# Minibinder substitutions against a TIGR03746 family protein

The target was a TIGR03746 family integrating conjugative element protein from a Gammaproteobacteria bacterium.

Target sequence: MSFKNILDTEQQASRFKTRIIFGQFLLMFIMALGWSSAPTQISLHYPPDLRSGGSMKVGEIHESEVYLFASYILQQLNNWKENGEIDYLNKVNILRSYFTPTYQAYLLRDYETRKQQGELRRRVRNWIPIADAVFEESFVEHVGKNWIVWIDVQIEEYINGGIVKSLINRIPMQVVRYDVDRESNPWGLALNGPGIYQPKLIEKKK

Starting binder: DDDDDDDDDDAALVAFMLEFLREAQDEGVDVDLEQLMKIRQLFKALGPDSSPEVFREVAKKFIAFLKKLQQ

Co-folded model of the target and the binder:
Amino acid sequence: MSFKNILDTEQQASRFKTRIIFGQFLLMFIMALGWSSAPTQISLHYPPDLRSGGSMKVGEIHESEVYLFASYILQQLNNWKENGEIDYLNKVNILRSYFTPTYQAYLLRDYETRKQQGELRRRVRNWIPIADAVFEESFVEHVGKNWIVWIDVQIEEYINGGIVKSLINRIPMQVVRYDVDRESNPWGLALNGPGIYQPKLIEKKK
Amino acid sequence: DDDDDDDDDDAALVAFMLEFLREAQDEGVDVDLEQLMKIRQLFKALGPDSSPEVFREVAKKFIAFLKKLQQ
Repeated sequence: MSFKNILDTEQQASRFKTRIIFGQFLLMFIMALGWSSAPTQISLHYPPDLRSGGSMKVGEIHESEVYLFASYILQQLNNWKENGEIDYLNKVNILRSYFTPTYQAYLLRDYETRKQQGELRRRVRNWIPIADAVFEESFVEHVGKNWIVWIDVQIEEYINGGIVKSLINRIPMQVVRYDVDRESNPWGLALNGPGIYQPKLIEKKK
Repeated sequence: DDDDDDDDDDAALVAFMLEFLREAQDEGVDVDLEQLMKIRQLFKALGPDSSPEVFREVAKKFIAFLKKLQQ
């Protein structure tokens, strides 16, 4: 094997890697430019499909939007980075515009109960969405004008770096139309708790 | 039966959005509502005919961008 052939192969691989990296960087730069320009013009404007539920059906919010809303808010509420005793309460307060008064009251009671039982102190919780779950039809049910969503989530909890809970649950959550303050809640939706439904354990690792 | 034609596109979008949220969490990156709406707009602009690898690459680059902003 000649030394020249080895050197040419190395140079070709380096040029290929450079073009891929440069192309990917240009794509991100173009998206960042659109991001910077768009906020100036769009910062006072929300996409109509979040508010109207699509142009084909007046007043209807698409099930995918309802599912995404619930998944996002639950993730925000249930991720405790350092200490559940502080983080959980902070999340309940920060996200309060996305909760009905009924659910907010439930969350505050749950917080106090868990705090008194020592189930929050120095507890880290990771709420990990399961993207492989089929969204299609079984995860969003209509109940009158409102919805029940079923969200598959992997839950991991740690105390002092040691895992104390690891499971996969299917979480029920009522979602309701909630147009009380559009500045603080541009979704026009709120979480209303699990209602009469119970979480379904899919898998328990610890 | 025919009421399912938009569901496949929406299911794919939701799946990529959930994957994005999982990856952002894995990287320790916070995603606020405005950022969530932006990535959703980017995914919709790519369209349903784009390959999953394109969606994942866009998500990865967006997360890397957010990570730099939060440092």

All structures and binding changes were predicted and scored by computer, not measured in the lab.

Trial 1. The binder's aspartate 10 was changed to leucine and valine 58 to tryptophan. Asp10, in helix 1, had hydrogen-bonded to target His62 and touched Ser64, while Val58, in helix 3, had grazed target Leu27. Predicted binding was reduced, so the starting design remained the incumbent (the best so far). Leu10 kept only the Ser64 contact, Trp58 found no steady partner, and the binder shifted. Losing the hydrogen bond may have hurt, though the tryptophan could also have contributed.

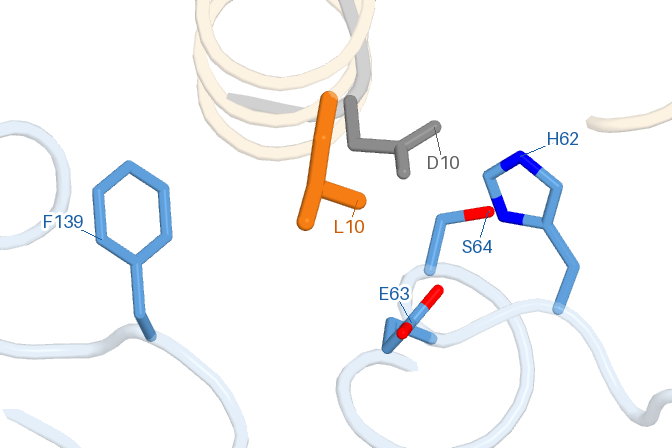
Aspartate 10 to leucine near target His62 and Ser64, with the old binder overlaid on the new pose (old side chain gray, new orange, target residues blue). In every panel, a dashed line is a polar contact in that particular model; the text follows the consensus of the predictions, so the two can differ.

Trial 2. Valine 31 was changed to glutamine and glutamate 57 to leucine. Val31, in the loop after helix 1, had made a backbone hydrogen bond to target Tyr72, and Glu57, in helix 3, had rested against target Gln24. The variant was predicted to bind far worse and was dropped. It could not be placed reliably on the target, which left no contacts to explain the loss.

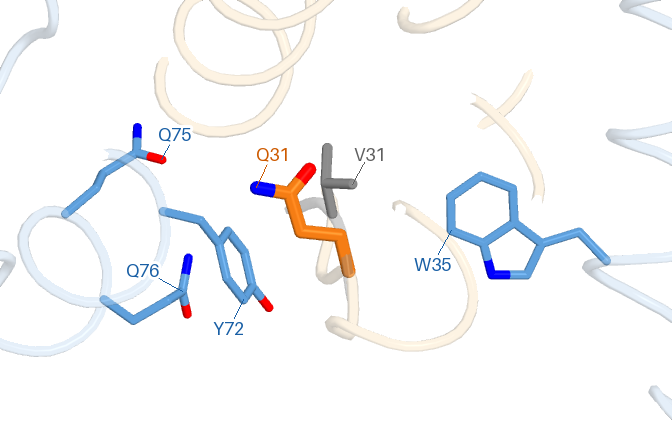
Valine 31 to glutamine, with target Trp35, Tyr72, Gln75 and Gln76.

Trial 3. Aspartate 10, the partner of target His62, went to glutamate, and glutamine 25 to asparagine. Gln25, late in helix 1, had hydrogen-bonded to target Gln75, Asn79 and the backbone of Trp127. Predicted binding was essentially unchanged, and the incumbent stayed. Glu10 bonded to target Ser64 but lay near the like charge of Glu65, while Asn25 bonded to target Asn79 and Asn126. The new hydrogen bonds plausibly made up for those lost.

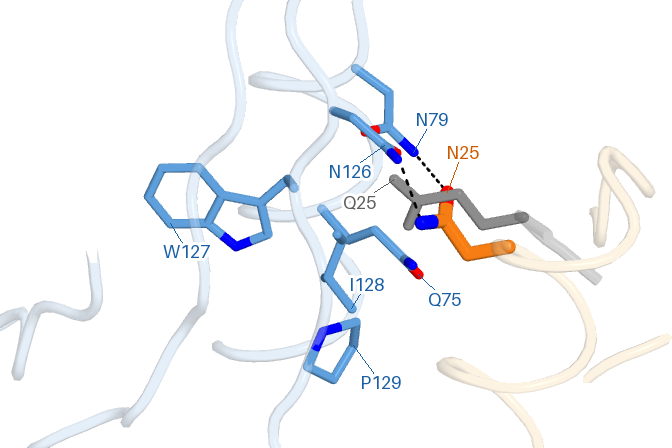
Glutamine 25 to asparagine, with target Gln75, Asn79, Asn126 and Trp127.

Trial 4. In helix 2, leucine 33 was changed to phenylalanine and leucine 36 to alanine. Leu33 had lain against target Pro186 and Trp187 and made a backbone hydrogen bond to Tyr72, which binder Leu36 also touched. Predicted affinity fell sharply, and neither substitution was kept. In a shifted pose, Phe33 contacted Tyr72 and Trp187 but not Pro186, and Ala36 still reached Tyr72. Alanine probably covered the tyrosine less well, although its effect was not isolated.

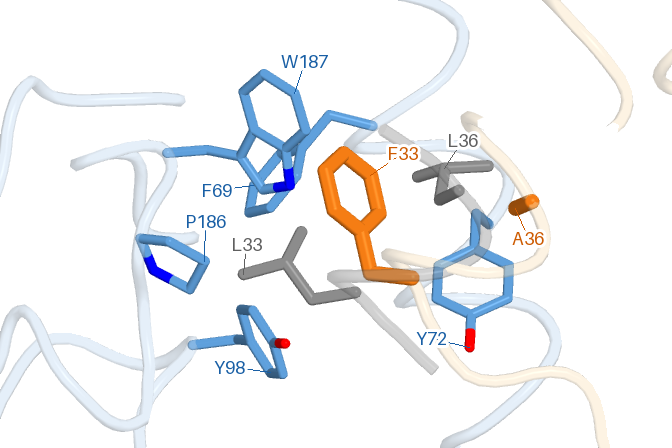
Leucine 33 to phenylalanine and leucine 36 to alanine, with target Tyr72, Pro186 and Trp187.

Trial 5. This trial paired glutamine 25 to lysine with leucine 33 to methionine. Gln25 had bonded to target Gln75, Asn79 and Trp127, and Leu33 had met target Tyr72, Pro186 and Trp187. The pair was inferior by the score and was set aside. Lys25 engaged only target Asn126, while Met33 gained target Tyr98 and lost Pro186. Giving up the glutamine's hydrogen bonds was a likely cost, since lysine cannot both donate and accept as an amide does.

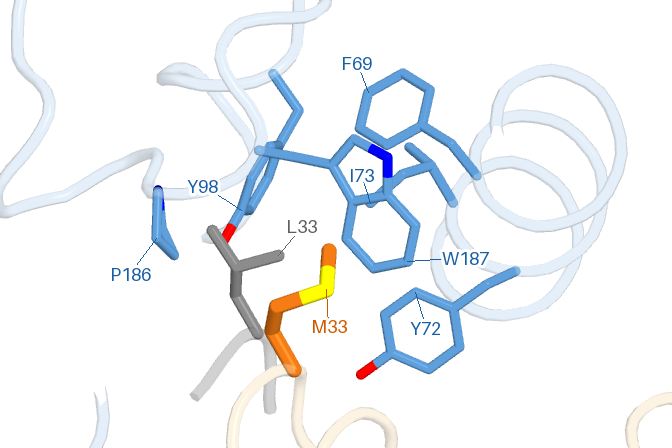
Leucine 33 to methionine, with target Tyr72, Tyr98, Pro186 and Trp187.

Trial 6. Leucine 36 went to alanine and lysine 61 to proline. Leu36 had leaned on target Tyr72, and Lys61, in helix 3, on target Gln24 and Met28. These substitutions were expected to hurt badly, so the incumbent stood. Ala36 had no lasting target contact, and Pro61 touched only Gln24. Both were plausible causes, as alanine removes hydrophobic surface and proline interrupts a helix's backbone hydrogen bonds.

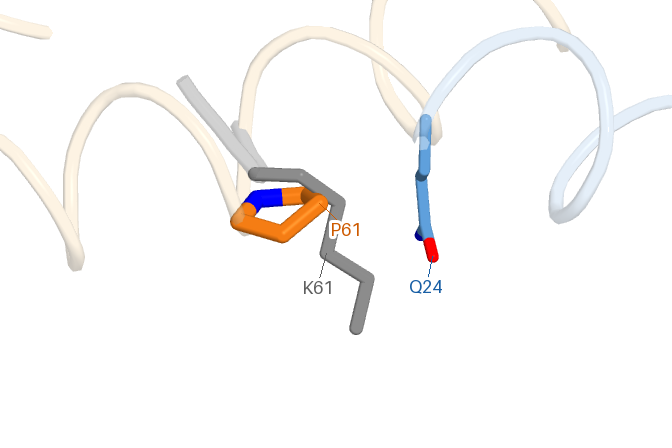
Lysine 61 to proline beside target Gln24, with the old binder overlaid on the new pose.

Trial 7. Arginine 22 was changed to histidine and glutamine 25 to arginine. Arg22 had lain against target Ile128, one helical turn from the bonds that Gln25 made to target Gln75, Asn79 and Trp127. Predicted binding was greatly reduced, and the variant was discarded. No dependable pose emerged. A long, charged arginine may have suited the glutamine's site poorly, but there were no contacts to confirm this.

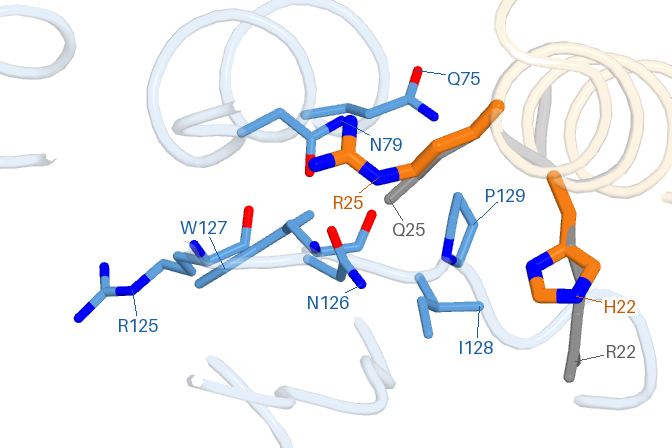
Glutamine 25 to arginine and arginine 22 to histidine, overlaid on the earlier design's pose, with target Gln75, Asn79, Trp127 and Ile128.

Trial 8. The substitutions were glutamate 19 to lysine and lysine 44 to histidine. Glu19, in helix 1, had only brushed target Ala131, and Lys44, in helix 2, had no regular partner on the target. Predicted affinity hardly moved, and the incumbent was retained. Lys19 settled against Ala131, while His44 remained unengaged. Both positions appeared peripheral, which would explain why even a charge reversal was tolerated.

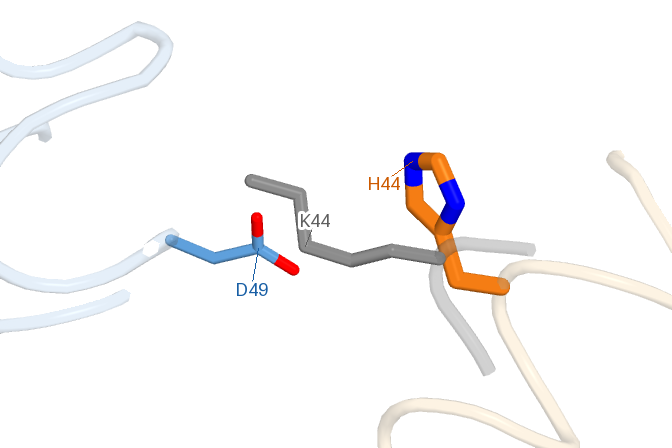
Lysine 44 to histidine, with target Asp49.

Trial 9. Valine 14 was changed to tyrosine and glutamine 25 to leucine. Val14, in helix 1, had sat among target Ser64, Tyr67 and Phe135, while Gln25 had supplied the hydrogen bonds around target Asn79. The result was far inferior by the score and was not kept. Its placement was too uncertain to assign contacts. Tyrosine may have been too large for the site, and leucine's side chain could not have replaced the amide's bonds.

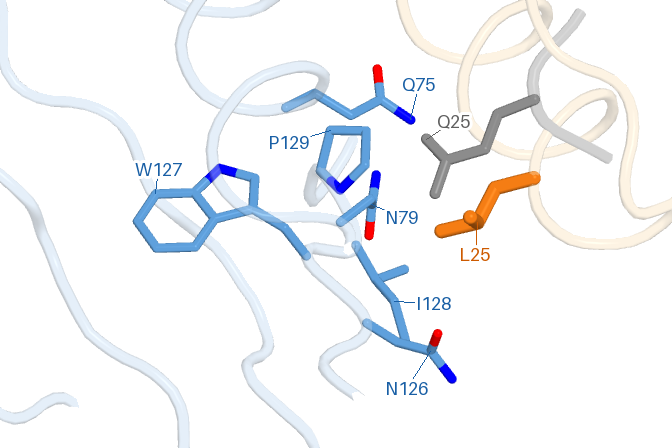
Glutamine 25 to leucine, with target Gln75, Asn79 and Trp127.

Trial 10. Aspartate 10 went to histidine and alanine 15 to tyrosine, both in helix 1. Asp10 had bonded to target His62, and Ala15 had scarcely reached target Ala131. The variant was predicted to bind better and became the incumbent. In a shifted pose, His10 lay against target His62 and Ser64 and hydrogen-bonded to the serine, while Tyr15 rested on Ala131. The two rings probably added contact surface while leaving position 10 polar, but neither could be credited alone.

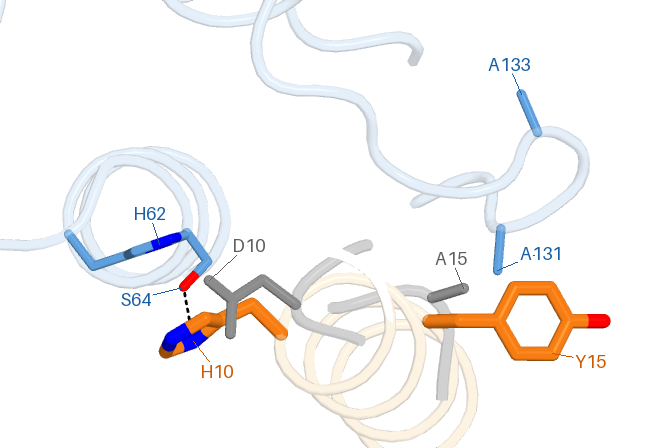
Aspartate 10 to histidine and alanine 15 to tyrosine, with target His62, Ser64 and Ala131.

Trial 11. With His10 and Tyr15 in place, alanine 12 was changed to isoleucine and valine 14 to leucine. Ala12 had made no steady target contact, whereas Val14 had touched target Ser64, Tyr67 and Phe135. Predicted affinity rose, and both substitutions were carried forward. Leu14 kept Ser64 and Tyr67 and exchanged Phe135 for target Leu68, while Ile12 stayed off the interface. Leucine's longer reach and greater helix preference offered a likely explanation, though an indirect effect of Ile12 was not excluded.

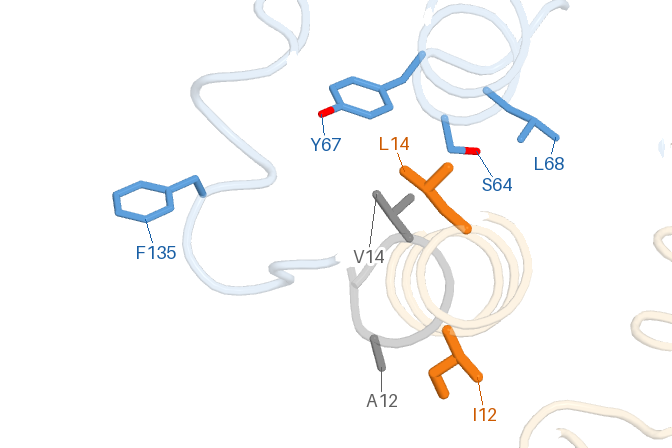
Valine 14 to leucine and alanine 12 to isoleucine, with target Ser64, Tyr67, Leu68 and Phe135.

Trial 12. Aspartate 6 was changed to phenylalanine and aspartate 30 to asparagine. Asp6, early in helix 1, had lacked a target partner, and Asp30, in the loop, had formed a salt bridge with target Lys81. Predicted binding was about the same, so neither was adopted. Phe6 met target His62, Glu63, Ser64 and Phe139, but the salt bridge disappeared, as did the bond from binder His10 to Ser64. Gains in packing may have offset the polar losses.

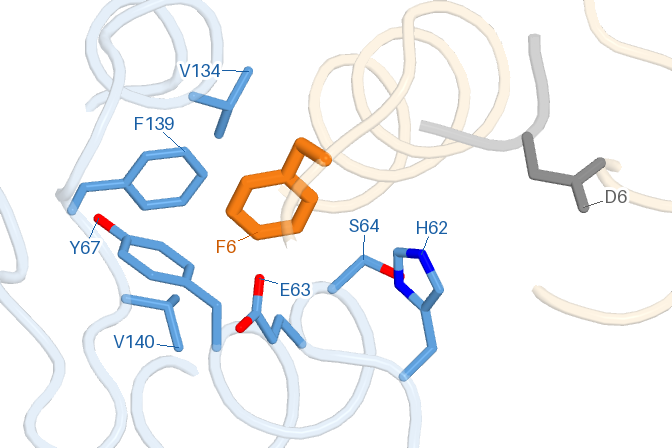
Aspartate 6 to phenylalanine near target His62, Glu63, Ser64 and Phe139, with the old binder overlaid on the new pose.

Trial 13. In helix 2, arginine 40 went to isoleucine and leucine 46 to tryptophan. Arg40 had formed a salt bridge with target Glu65, while Leu46 had no consistent target contact. Predicted affinity fell steeply, leaving the incumbent in place. Ile40 touched target Leu68 and Trp187, binder Lys44 took over the bridge to Glu65, and Trp46 stayed unengaged. Losing a polar group at position 40 may have mattered, or the bulky tryptophan may have disturbed the binder's own fold.

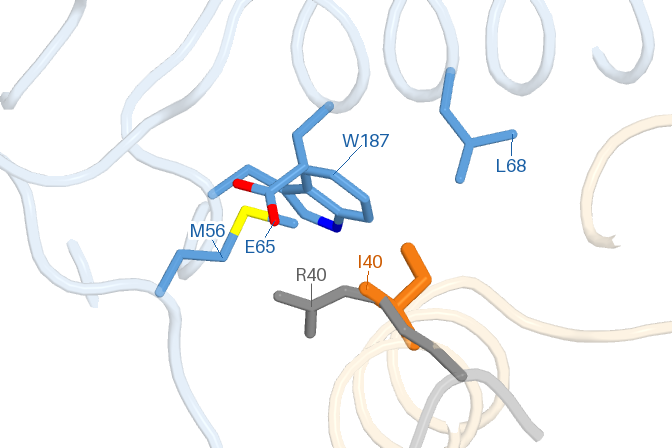
Arginine 40 to isoleucine, with target Glu65, Leu68 and Trp187.

Trial 14. Leucine 33 was changed to tyrosine and leucine 42 to phenylalanine. In the incumbent, Leu33 had touched target Tyr98, Pro186 and Trp187, with a backbone bond to Tyr72, and Leu42 had touched target Ile30. The variant was roughly level by the score and was not taken up. Tyr33 retained only Pro186 and Trp187, while Phe42 reached target Leu27 as well as Ile30. These hydrophobic patches seemed able to accommodate rings, without net benefit.

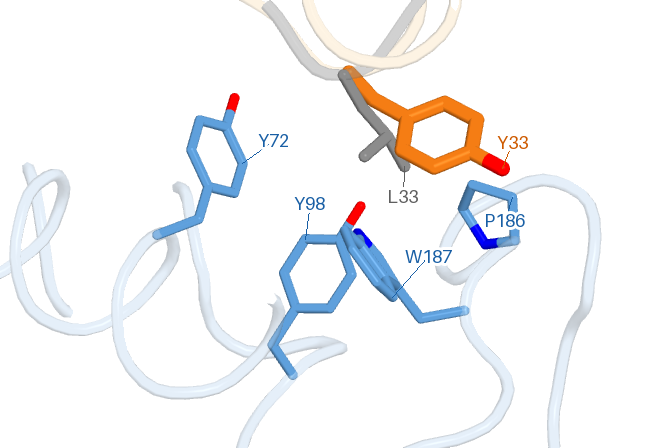
Leucine 33 to tyrosine, with target Tyr72, Tyr98, Pro186 and Trp187.

Trial 15. This trial combined arginine 40 to asparagine with lysine 44 to asparagine. Of the two, only Arg40 had steadily engaged the target, at Glu65. The pair was expected neither to help nor to hurt, and the incumbent stayed. Asn40 hydrogen-bonded to Glu65 and touched target Leu68, Asn44 remained free, and helix 1 gained contacts with target Val134 and Phe135. A neutral hydrogen bond apparently could stand in for the salt bridge, perhaps aided by that extra packing.

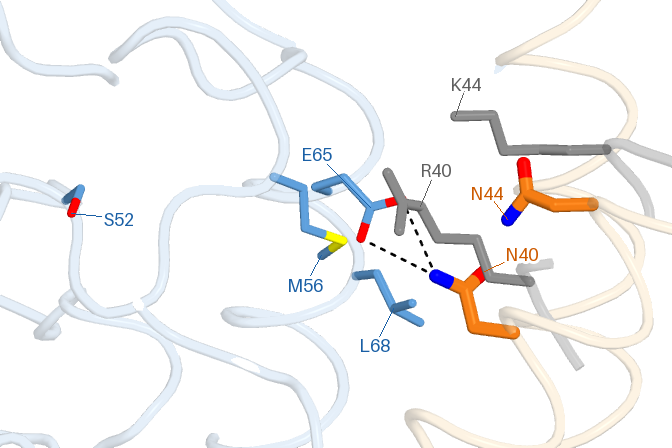
Arginine 40 and lysine 44 to asparagine, with target Ser52, Met56, Glu65 and Leu68.

Trial 16. Leucine 14 went to phenylalanine and leucine 46 to tryptophan. Leu14 had fitted among target Ser64, Tyr67 and Leu68, and Leu46 had been off the interface. This design was predicted to bind much worse and was dropped. It yielded no trustworthy pose, echoing trial 9 and suggesting that position 14 lacked room for a ring. However, Trp46 had also accompanied the large loss in trial 13, so either could have been responsible.

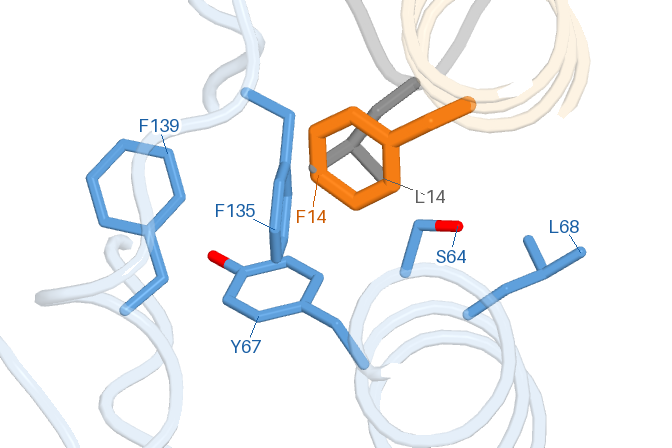
Leucine 14 to phenylalanine, with target Ser64, Tyr67, Leu68 and Phe135.

Trial 17. Leucine 21 was changed to methionine and phenylalanine 65 to tyrosine. Leu21, in helix 1, had touched target Tyr72 and made a backbone hydrogen bond to Gln75, while binder Phe65, in helix 3, had touched target Met31. Predicted binding was effectively unchanged, and neither was kept. Met21 preserved the old contacts and spread onto target Ser71 and Pro129, and Tyr65 moved to target Trp35. The contacts did not explain why this broader packing brought no gain.

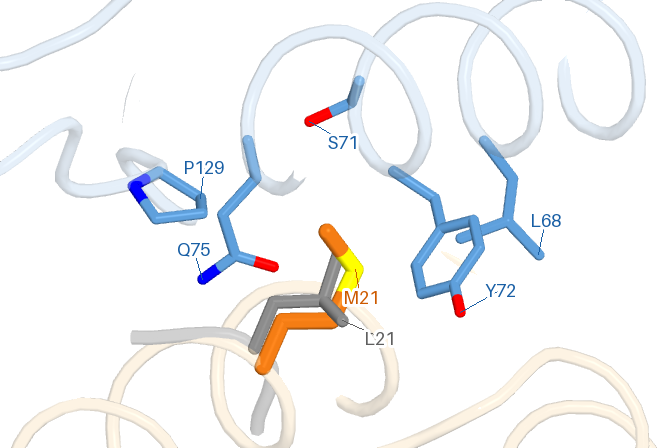
Leucine 21 to methionine, with target Ser71, Tyr72, Gln75 and Pro129.

Trial 18. In helix 1, aspartate 7 went to valine and leucine 18 to alanine. Asp7 had hydrogen-bonded to target His62, and Leu18 had spanned target Tyr67 and Ala131. Predicted binding was strongly reduced, and the incumbent stood. Val7 merely skimmed target Glu137 and Ala18 kept only Ala131, although helix 3 gained contact with target Trp35. The lost hydrogen bond, the lost hydrophobic cover, or both probably accounted for the fall.

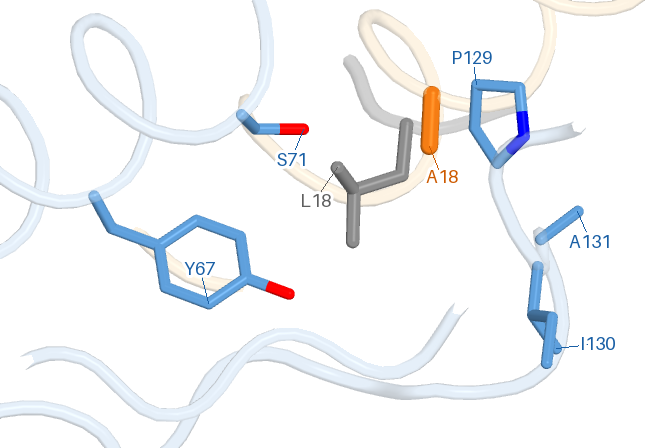
Leucine 18 to alanine, with target Tyr67, Pro129 and Ala131.

The best design overall came from trial 11 and was predicted to bind far better than the start. It carried aspartate 10 to histidine, alanine 12 to isoleucine, valine 14 to leucine and alanine 15 to tyrosine.

Final binder: DDDDDDDDDHAILLYFMLEFLREAQDEGVDVDLEQLMKIRQLFKALGPDSSPEVFREVAKKFIAFLKKLQQ

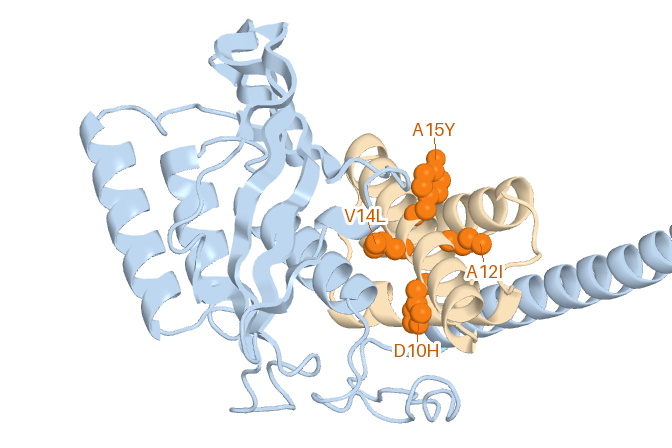
The final complex, with the target pale blue, the binder pale orange and side chains that differ from the start as orange spheres.

Because substitutions always came in pairs, preferences at single positions remained inferences. The predictions favored a binder whose helix 1 laid a hydrophobic stripe between polar ends. At one end, Asp7 and His10 hydrogen-bonded to target His62 and Ser64. In the middle, Leu14, Tyr15, Met17, Leu18 and Leu21 covered target Tyr67, Leu68, Tyr72 and Ala131, with a medium aliphatic side chain preferred at 14. At the other end, an amide at 25, glutamine or asparagine, bonded to target Asn79. In helix 2, the predictions favored leucine or tyrosine at 33 against target Pro186 and Trp187, leucine at 36 against target Tyr72, and a hydrogen-bond donor at 40 for target Glu65.

The predictions disfavored variants with an aromatic ring at binder position 14, a basic or hydrophobic residue at 25, alanine at 18 or 36, or an aliphatic residue at 7, 10 or 40. Phenylalanine or methionine at 33, tryptophan at 46, proline at 61, and glutamine at 31 together with leucine at 57 also appeared only in designs predicted to bind worse.